The target is a bleomycin resistance protein from Flavilitoribacter nigricans: MNKILYIWRINGGLSCLSHLTLFDGDTSFLMLLKTTEMSKITRTRYVLAVQDLDASVRFYTQQLGCRILFQFPGWCYLGRDALVLMLGECADEPPASDLGDHSYMAYLEVEDIESLYREFQQKEVKIRKSLRTEDWGMKEFAIQTPDGHRLMFGEEVPAKT

The starting design is an 86-residue helical minibinder: MTVAEQFAERFRRIAERARRELDEILELQRRGDPRAKRLFYALRDEHGAAMADVVDEEAELLTPEEYRRVGAERERLSSAVFGRWR

Structure prediction before any mutation:
């Protein structure tokens, strides 16, 4: 990524010096901002192969509270808050539960994990690990999707003050 | 040209590219080439991501009405292409 230095032109006389003096602190701040620009990973989206797209979309919308952002035959883009997913139907591929390995997709940090856990219980989401406080200072639970993917949800337990 | 019309034009170009690539994959399928299905899944998923990228970063530039209209056009164009796969 090319950095672009902001260059102030001094127009033929001292008038630009007055203008530049007014921006002295701002000019330094702007130069720092331009020189600190770096490559970055800006967002993630989960890409999942699913066997029955209609069933998966019903799960994510009706039970996980996602909304559909964009879809077309065999493909759906949906999300809730920071959770964003792209689902592709691959009916003749083995499900994630058949892979014989760990099918955890993500660890999701949550605000108000107690309320989310109750919401998922009310919506009959399959709970893999009940909500509990762990020795490492996180309160966590895990779910399993109908596609066999596993999601962990966690919230940091506040320090006692 | 409005921002919404600019999105629609970009979607048309993306969809036309996908249509041309799918034509080639459908020919492989007709010949019984076993690669056709895997190439279709890859094309479909790349197309969806490309369409999503265009709107995701600039959706706040649209009114809710424009966002719905742009979304409907994106879905219509994509369905016309990928509805051809059997």
């Amino acid at each position: 990524m090319n950095k672009i230095l902001y260059i102030w032109r001094i127009n033929g006389g001292l008038s630009c010096l007055s203008h530049l003096t007014l921006f002295d602190g701002d000019t330094s701040f702007l130069m720092l901002l331009k020189t600190t620009e770096m490559s970055k990973i800006t967002r993630t989206r989960y890409v999942l192969a699913v066997q029955d797209l209609d069933a998966s979309v019903r799960f994510y919308t009706q039970q996980l509270g996602c909304r559909i952002l964009f879809q077309f035959p065999g493909w759906c883009y949906l999300g809730r808050d920071a959770l964003v997913l792209m689902l592709g139907e691959c009916a003749d591929e083995p499900p994630a539960s058949d892979l014989g390995d760990h099918s955890y997709m993500a660890y999701l940090e949550v605000e108000d994990i107690e309320s989310l856990y109750r919401e998922f219980q009310q919506k009959e989401v399959k709970i893999r690990k009940s909500l509990r406080t762990e020795d490492w200072g996180m309160k966590e639970f895990a779910i399993q999707t109908p596609d066999g993917h596993r999601l962990m949800f966690g919230e940091e337990v506040p320090a006692k003050t | 040209m409005t921002v919404a019309e600019q999105f629609a034009e970009r979607f048309r170009r993306i969809a036309e590219r996908a249509r041309r690539e799918l034509d080639e994959i459908l020919e492989l399928q007709r010949r019984g080439d076993p690669r056709a299905k895997r190439l279709f899944y890859a094309l479909r998923d790349e197309h969806g991501a490309a369409m999503a990228d265009v709107v995701d970063e600039e959706a706040e530039l649209l009114t809710p009405e424009e966002y719905r209209r742009v979304g409907a056009e994106r879905e219509r164009l994509s369905s016309a292409v990928f509805g051809r796969w059997r």

The site is built largely from strands, where the target presents F70, F72, W75, Y77 and M86. Loops add R43 and R45, the turn at P73 and G74, and acidic D92 and E93. Binder helices 2 and 3 cover this surface. All structures and binding effects here are predictions from computer models, not measurements.

## Mutant 1: positions 48 and 78

The variant with G to P at position 48 and S to A at position 78 is predicted to associate with the target about as readily as the starting design. Binder G48 grazes target F70, F72 and W75, whereas proline rests against F72 and W75. A78 keeps serine's contacts with F70 and F72. Binder F11 gains F70, but R44 and H47 lose F72, so gains and losses may cancel. The starting design remains the running best.

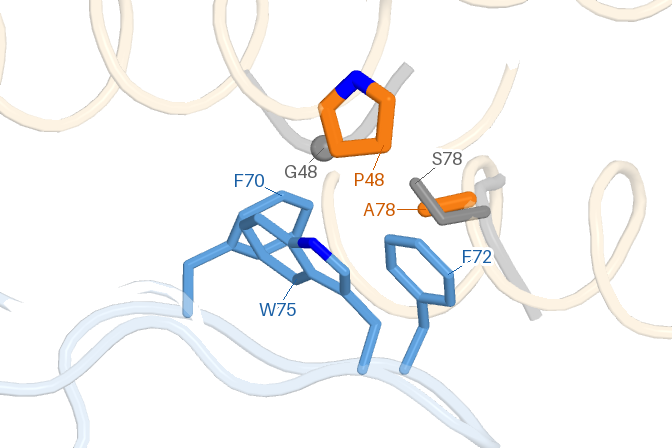
G to P at position 48 and S to A at position 78 near target F70, F72 and W75, with old side chains gray, new ones orange and target residues blue. Here and below, any dashes link polar atoms that lie close in one sampled model; the text goes by what most predictions agree on, which may be fewer bonds.

## Mutant 2: positions 7 and 40

Basically, F to L at position 7 with F to Y at position 40 pushes predicted binding upward. Position 7, in helix 1, has no lasting target contact either way. In helix 2, Y40 brushes target P73 and G74, where phenylalanine had no stable contact, and binder V55 gains target Y77. The added hydroxyl may suit that turn, but neither substitution is tested alone. Both carry forward.

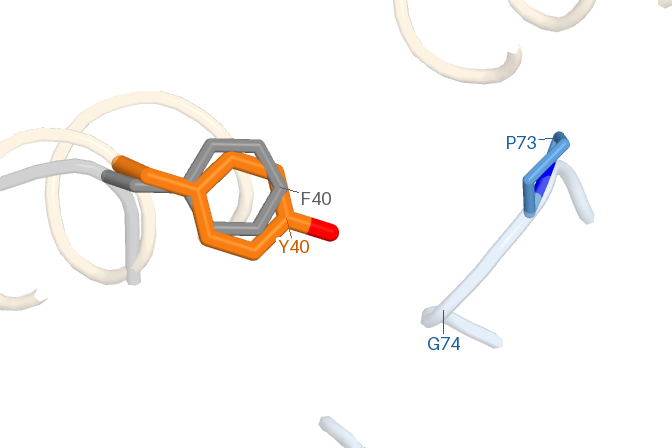
F to Y at position 40, beside target P73 and G74.

## Mutant 3: position 41

The binder is altered by Y to R at position 41, and its predicted grip tightens. Tyrosine lies against target C90 and hydrogen-bonds to D92. Arginine keeps the C90 contact and forms salt bridges with D92 and E93, so a positive charge probably suits this acidic loop better.

Elsewhere, binder R74 and E75 gain hydrogen bonds to the backbone of target L69 and Q71, respectively, while K37 and V55 lose some packing. This mutant becomes the running best.

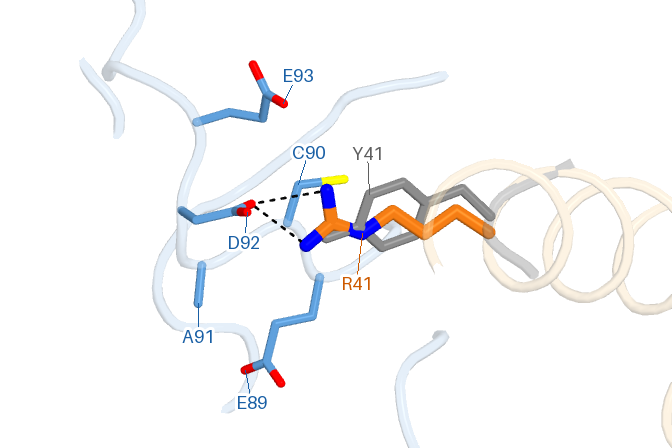
Y to R at position 41, beside target C90, D92 and E93.

## Mutant 4: position 11

Let's talk about F to R at position 11. It leaves predicted binding essentially unchanged. Neither side chain makes lasting contact with the target from helix 1, which may explain why such different chemistry is tolerated. The substitution is not kept.

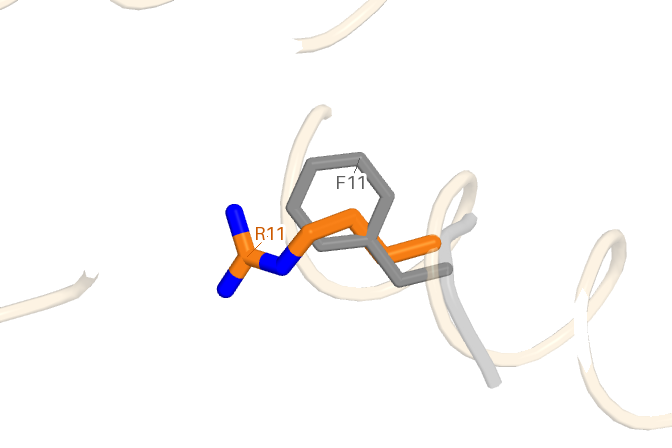
F to R at position 11, with no target residue close enough to draw.

## Mutant 5: positions 58 and 82

With E to A at position 58 and F to V at position 82 in place, predicted binding stays about level. Position 58 has no stable target contact before or after. In helix 3, valine keeps phenylalanine's contact with target F72 and adds P73, suggesting that an aromatic ring is optional here. Neither substitution is kept.

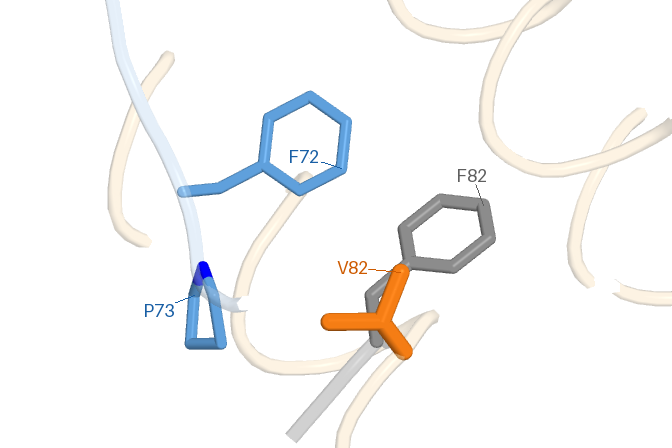
F to V at position 82, beside target F72 and P73.

## Mutant 6: positions 37 and 44

The predicted verdict on K to Y at position 37 with R to Q at position 44 is much weaker binding. The mutant has no reliable pose, so we reason from the old contacts. Binder K37 forms a salt bridge with target D92. R44 lies against F72, G74, W75 and G88 and hydrogen-bonds to the backbone of G74 and E89. Tyrosine lacks lysine's charge, and glutamine lacks arginine's charge and reach. Either could be responsible, and both are dropped.

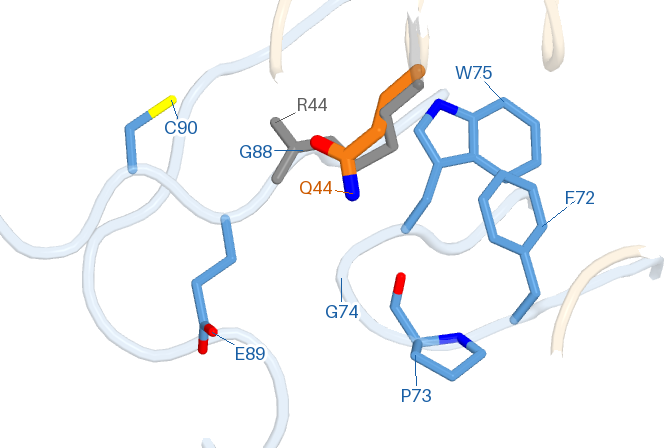
R to Q at position 44, overlaid on the earlier pose near target F72, G74, W75, G88 and E89.

## Mutant 7: position 37

The variant with K to R at position 37 is predicted to associate about as readily as the running best. Arginine preserves the salt bridge to target D92, so either positive side chain appears to serve. Lysine stays.

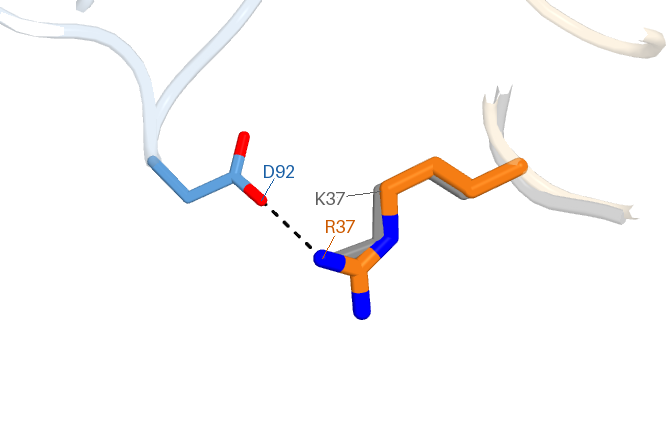
K to R at position 37, beside target D92.

## Mutant 8: positions 79 and 83

Basically, S to F at position 79 with G to Y at position 83 pushes predicted binding sharply downward. In the running best, binder S79 sits against target P73 and G83 just reaches it. No dependable pose emerges for the mutant. Aromatic rings may crowd this close approach to the turn, though we cannot separate their effects. Both are dropped.

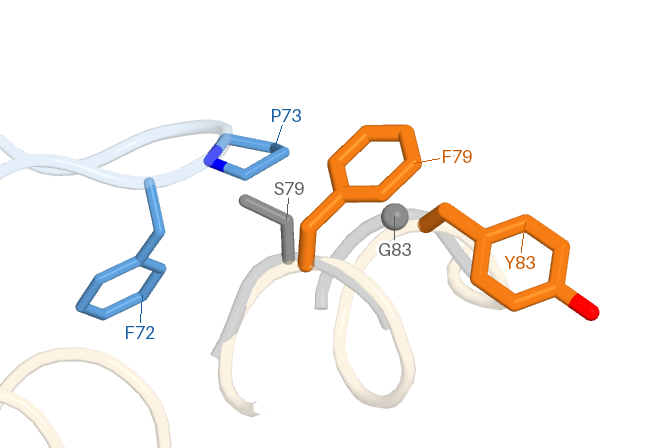
S to F at position 79 and G to Y at position 83, overlaid on the earlier pose near target F72 and P73.

## Mutant 9: position 75

The binder is altered by E to F at position 75, and its predicted grip loosens greatly. Glutamate, in helix 3, lies against target F70 and Q71 and hydrogen-bonds to the Q71 backbone. With phenylalanine, the binder's placement becomes uncertain. The ring cannot make that bond and may be too bulky for the strand edge. Glutamate stays.

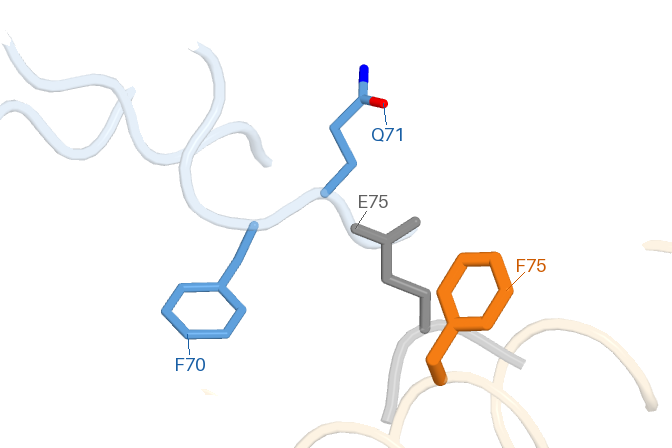
E to F at position 75, beside target F70 and Q71.

## Mutant 10: positions 61 and 75

Let's talk about L to A at position 61 with E to D at position 75. The pair makes little difference to predicted binding. Position 61 has no lasting target contact either way. The shorter aspartate keeps target F70 but loses Q71, including the hydrogen bond. Bulk therefore looks the likelier problem with phenylalanine. Neither substitution is kept.

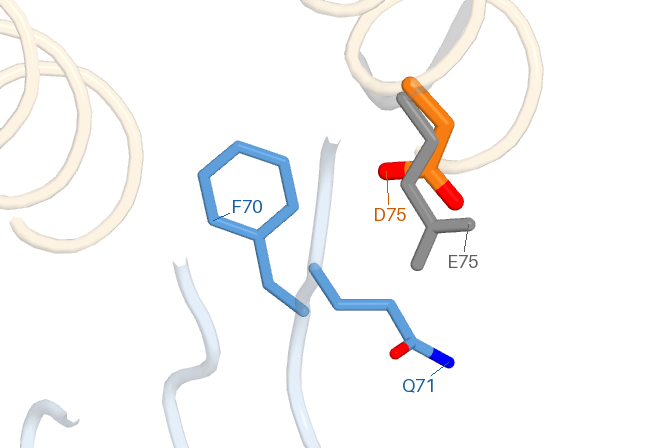
E to D at position 75, beside target F70 and Q71.

## Mutant 11: positions 58 and 82

With E to D at position 58 and F to L at position 82 in place, predicted binding holds roughly steady. Position 58 again makes no stable contact. Leucine, like valine, maintains the contact with target F72, consistent with a position that accepts several hydrophobic shapes. The running best is unchanged.

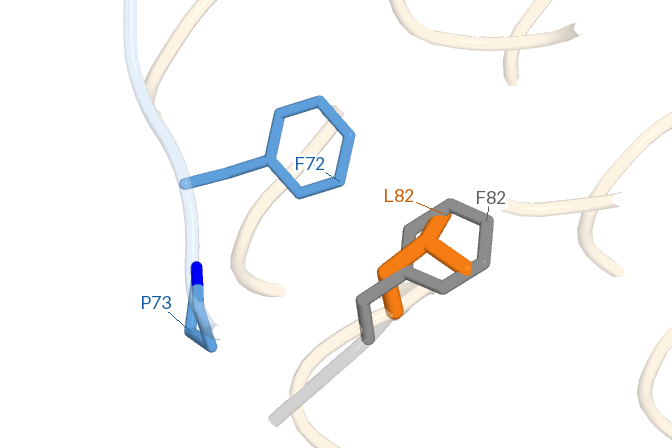
F to L at position 82, beside target F72 and P73.

## Mutant 12: positions 48 and 52

For G to D at position 48 with A to Q at position 52, the verdict is far worse predicted binding. Binder G48 faces target F70, F72 and W75, while A52 rests on Y77. The mutant yields no trustworthy pose. Aspartate could bury a charge among aromatic rings, and glutamine could overfill alanine's space. Both are dropped.

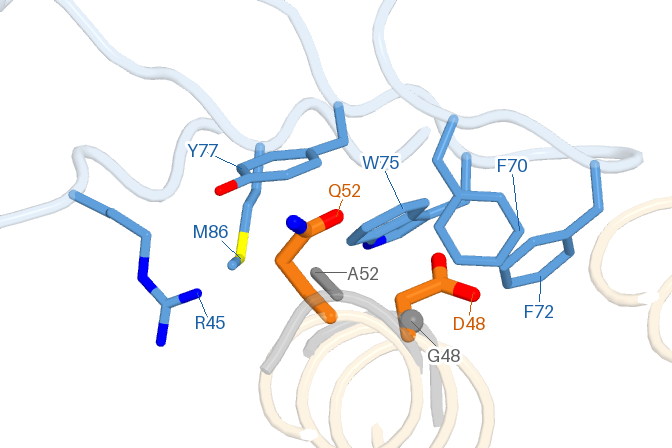
G to D at position 48 and A to Q at position 52, overlaid on the earlier pose near target F70, F72, W75 and Y77.

## Mutant 13: positions 48 and 61

The variant with G to I at position 48 and L to W at position 61 is predicted to associate far less readily than the running best. It has no reliable pose. Binder L61 makes no lasting target contact, so suspicion falls on branched isoleucine crowding the aromatic rings opposite position 48, although tryptophan could also disturb the binder. Neither is kept.

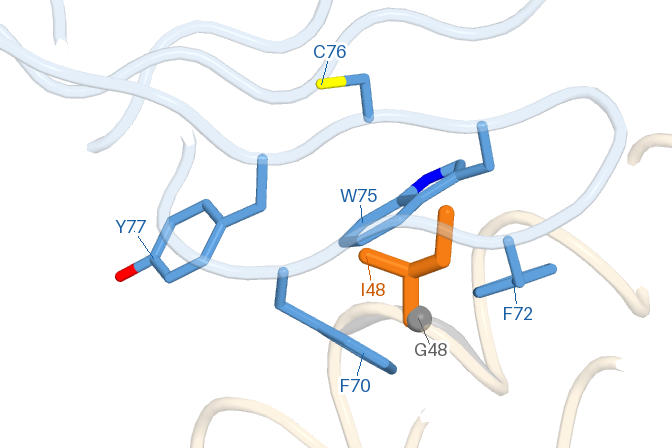
G to I at position 48, overlaid on the earlier pose near target F70, F72 and W75.

## Mutant 14: position 48

Basically, G to F at position 48 pushes predicted binding steeply downward. The model cannot place this mutant with confidence, and here position 48 alone is responsible. Glycine's light contact with target F70, F72 and W75 probably leaves little spare room: compact proline is accommodated in mutant 1, but an aromatic ring apparently is not. Glycine stays.

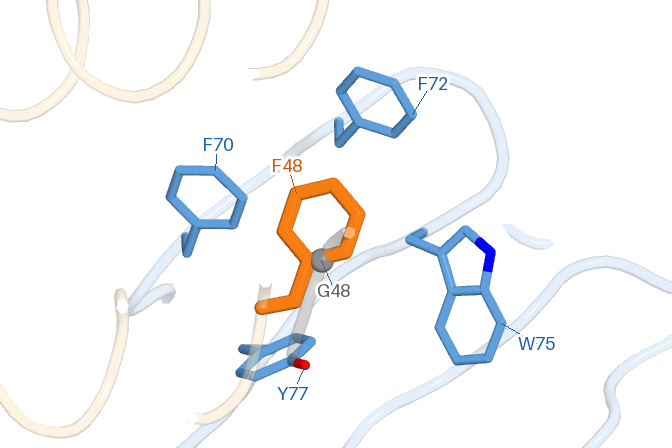
G to F at position 48, beside target F70, F72, W75 and Y77.

## Mutant 15: positions 10 and 74

The binder is altered by R to I at position 10 and R to I at position 74, and its predicted grip stays much as it was. Position 10 has no stable target contact in either form. I74 gives up arginine's hydrogen bond to the target L69 backbone but still lies against F70, so that bond seems dispensable. Neither substitution is kept.

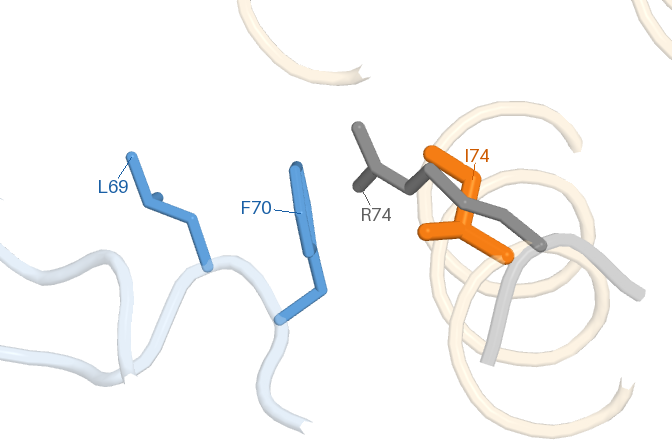
R to I at position 74, beside target L69 and F70.

## Mutant 16: positions 58 and 75

Let's talk about E to D at position 58 with E to A at position 75. Predicted binding hardly changes. Position 58 still makes no lasting contact, and alanine keeps target F70 while losing Q71. Position 75 thus seems to need neither a charge nor a hydrogen bond, provided its side chain fits. The running best stands.

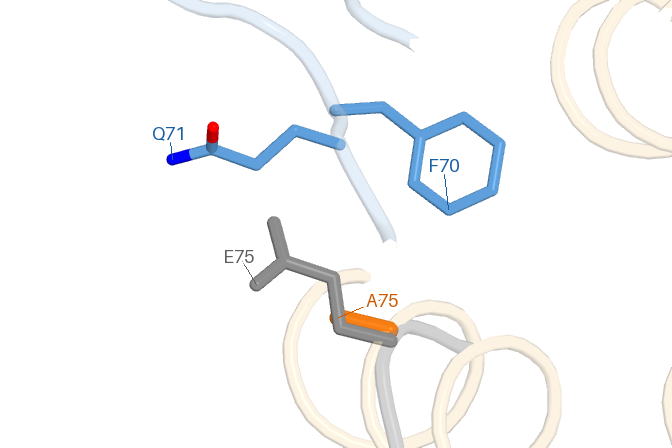
E to A at position 75, beside target F70 and Q71.

## Mutant 17: positions 44 and 82

With R to L at position 44 and F to V at position 82 in place, predicted binding falls sharply. No dependable pose remains. Valine at 82, facing target F72, is tolerated in mutant 5, which points toward position 44. Leucine offers hydrophobic surface but cannot reproduce arginine's hydrogen bonds to the backbone of target G74 and E89. Both substitutions are dropped.

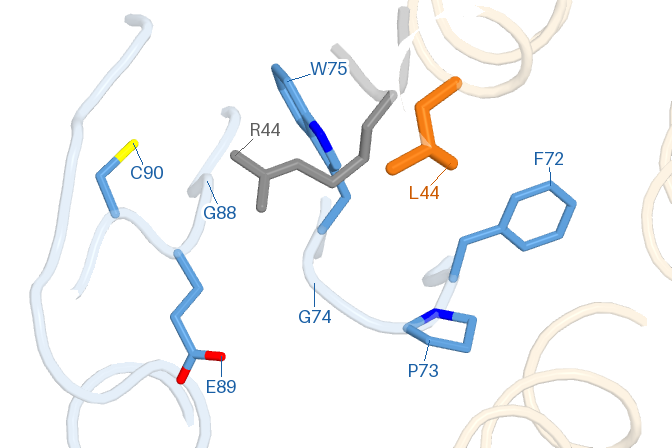
R to L at position 44, overlaid on the earlier pose near target F72, G74, W75, G88 and E89.

## What the target wants

The overall best is mutant 3, carrying F to L at position 7, F to Y at position 40 and Y to R at position 41. It has a confidently modelled interface and is predicted to bind better than the starting design.

Its sequence is: MTVAEQLAERFRRIAERARRELDEILELQRRGDPRAKRLYRALRDEHGAAMADVVDEEAELLTPEEYRRVGAERERLSSAVFGRWR

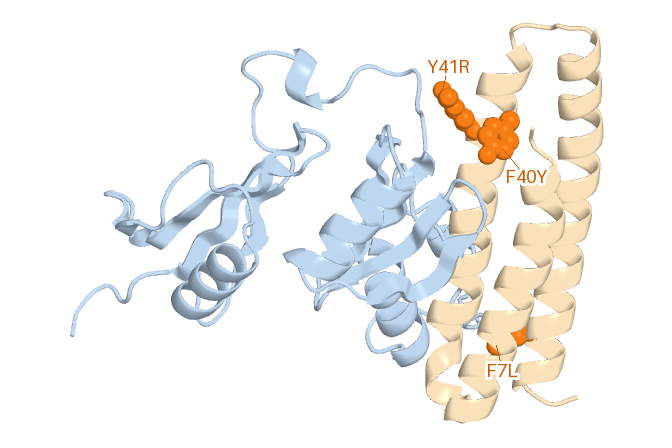
The final complex, with the target pale blue, the binder pale orange and side chains that differ from the start as orange spheres.

The predictions favor positive side chains facing target D92 and E93: arginine at binder position 41, and lysine or arginine at 37. They also favor keeping R44, which combines aromatic contacts with backbone hydrogen bonds, although it is only ever replaced alongside another residue. Binder D53 and D56 pair with target R43 and R45, but their importance is untested.

Against the aromatic strands, the predictions favor a close fit: glycine or perhaps proline at binder position 48, and a hydrophobic residue at 82. Position 74 accepts arginine or isoleucine, and 75 accepts glutamate, aspartate or alanine. Phenylalanine at 48 or 75 is strongly disfavored. On the weaker evidence of paired substitutions, the predictions also argue against aspartate or isoleucine at 48 and against enlarging the small residues at 52, 79 and 83.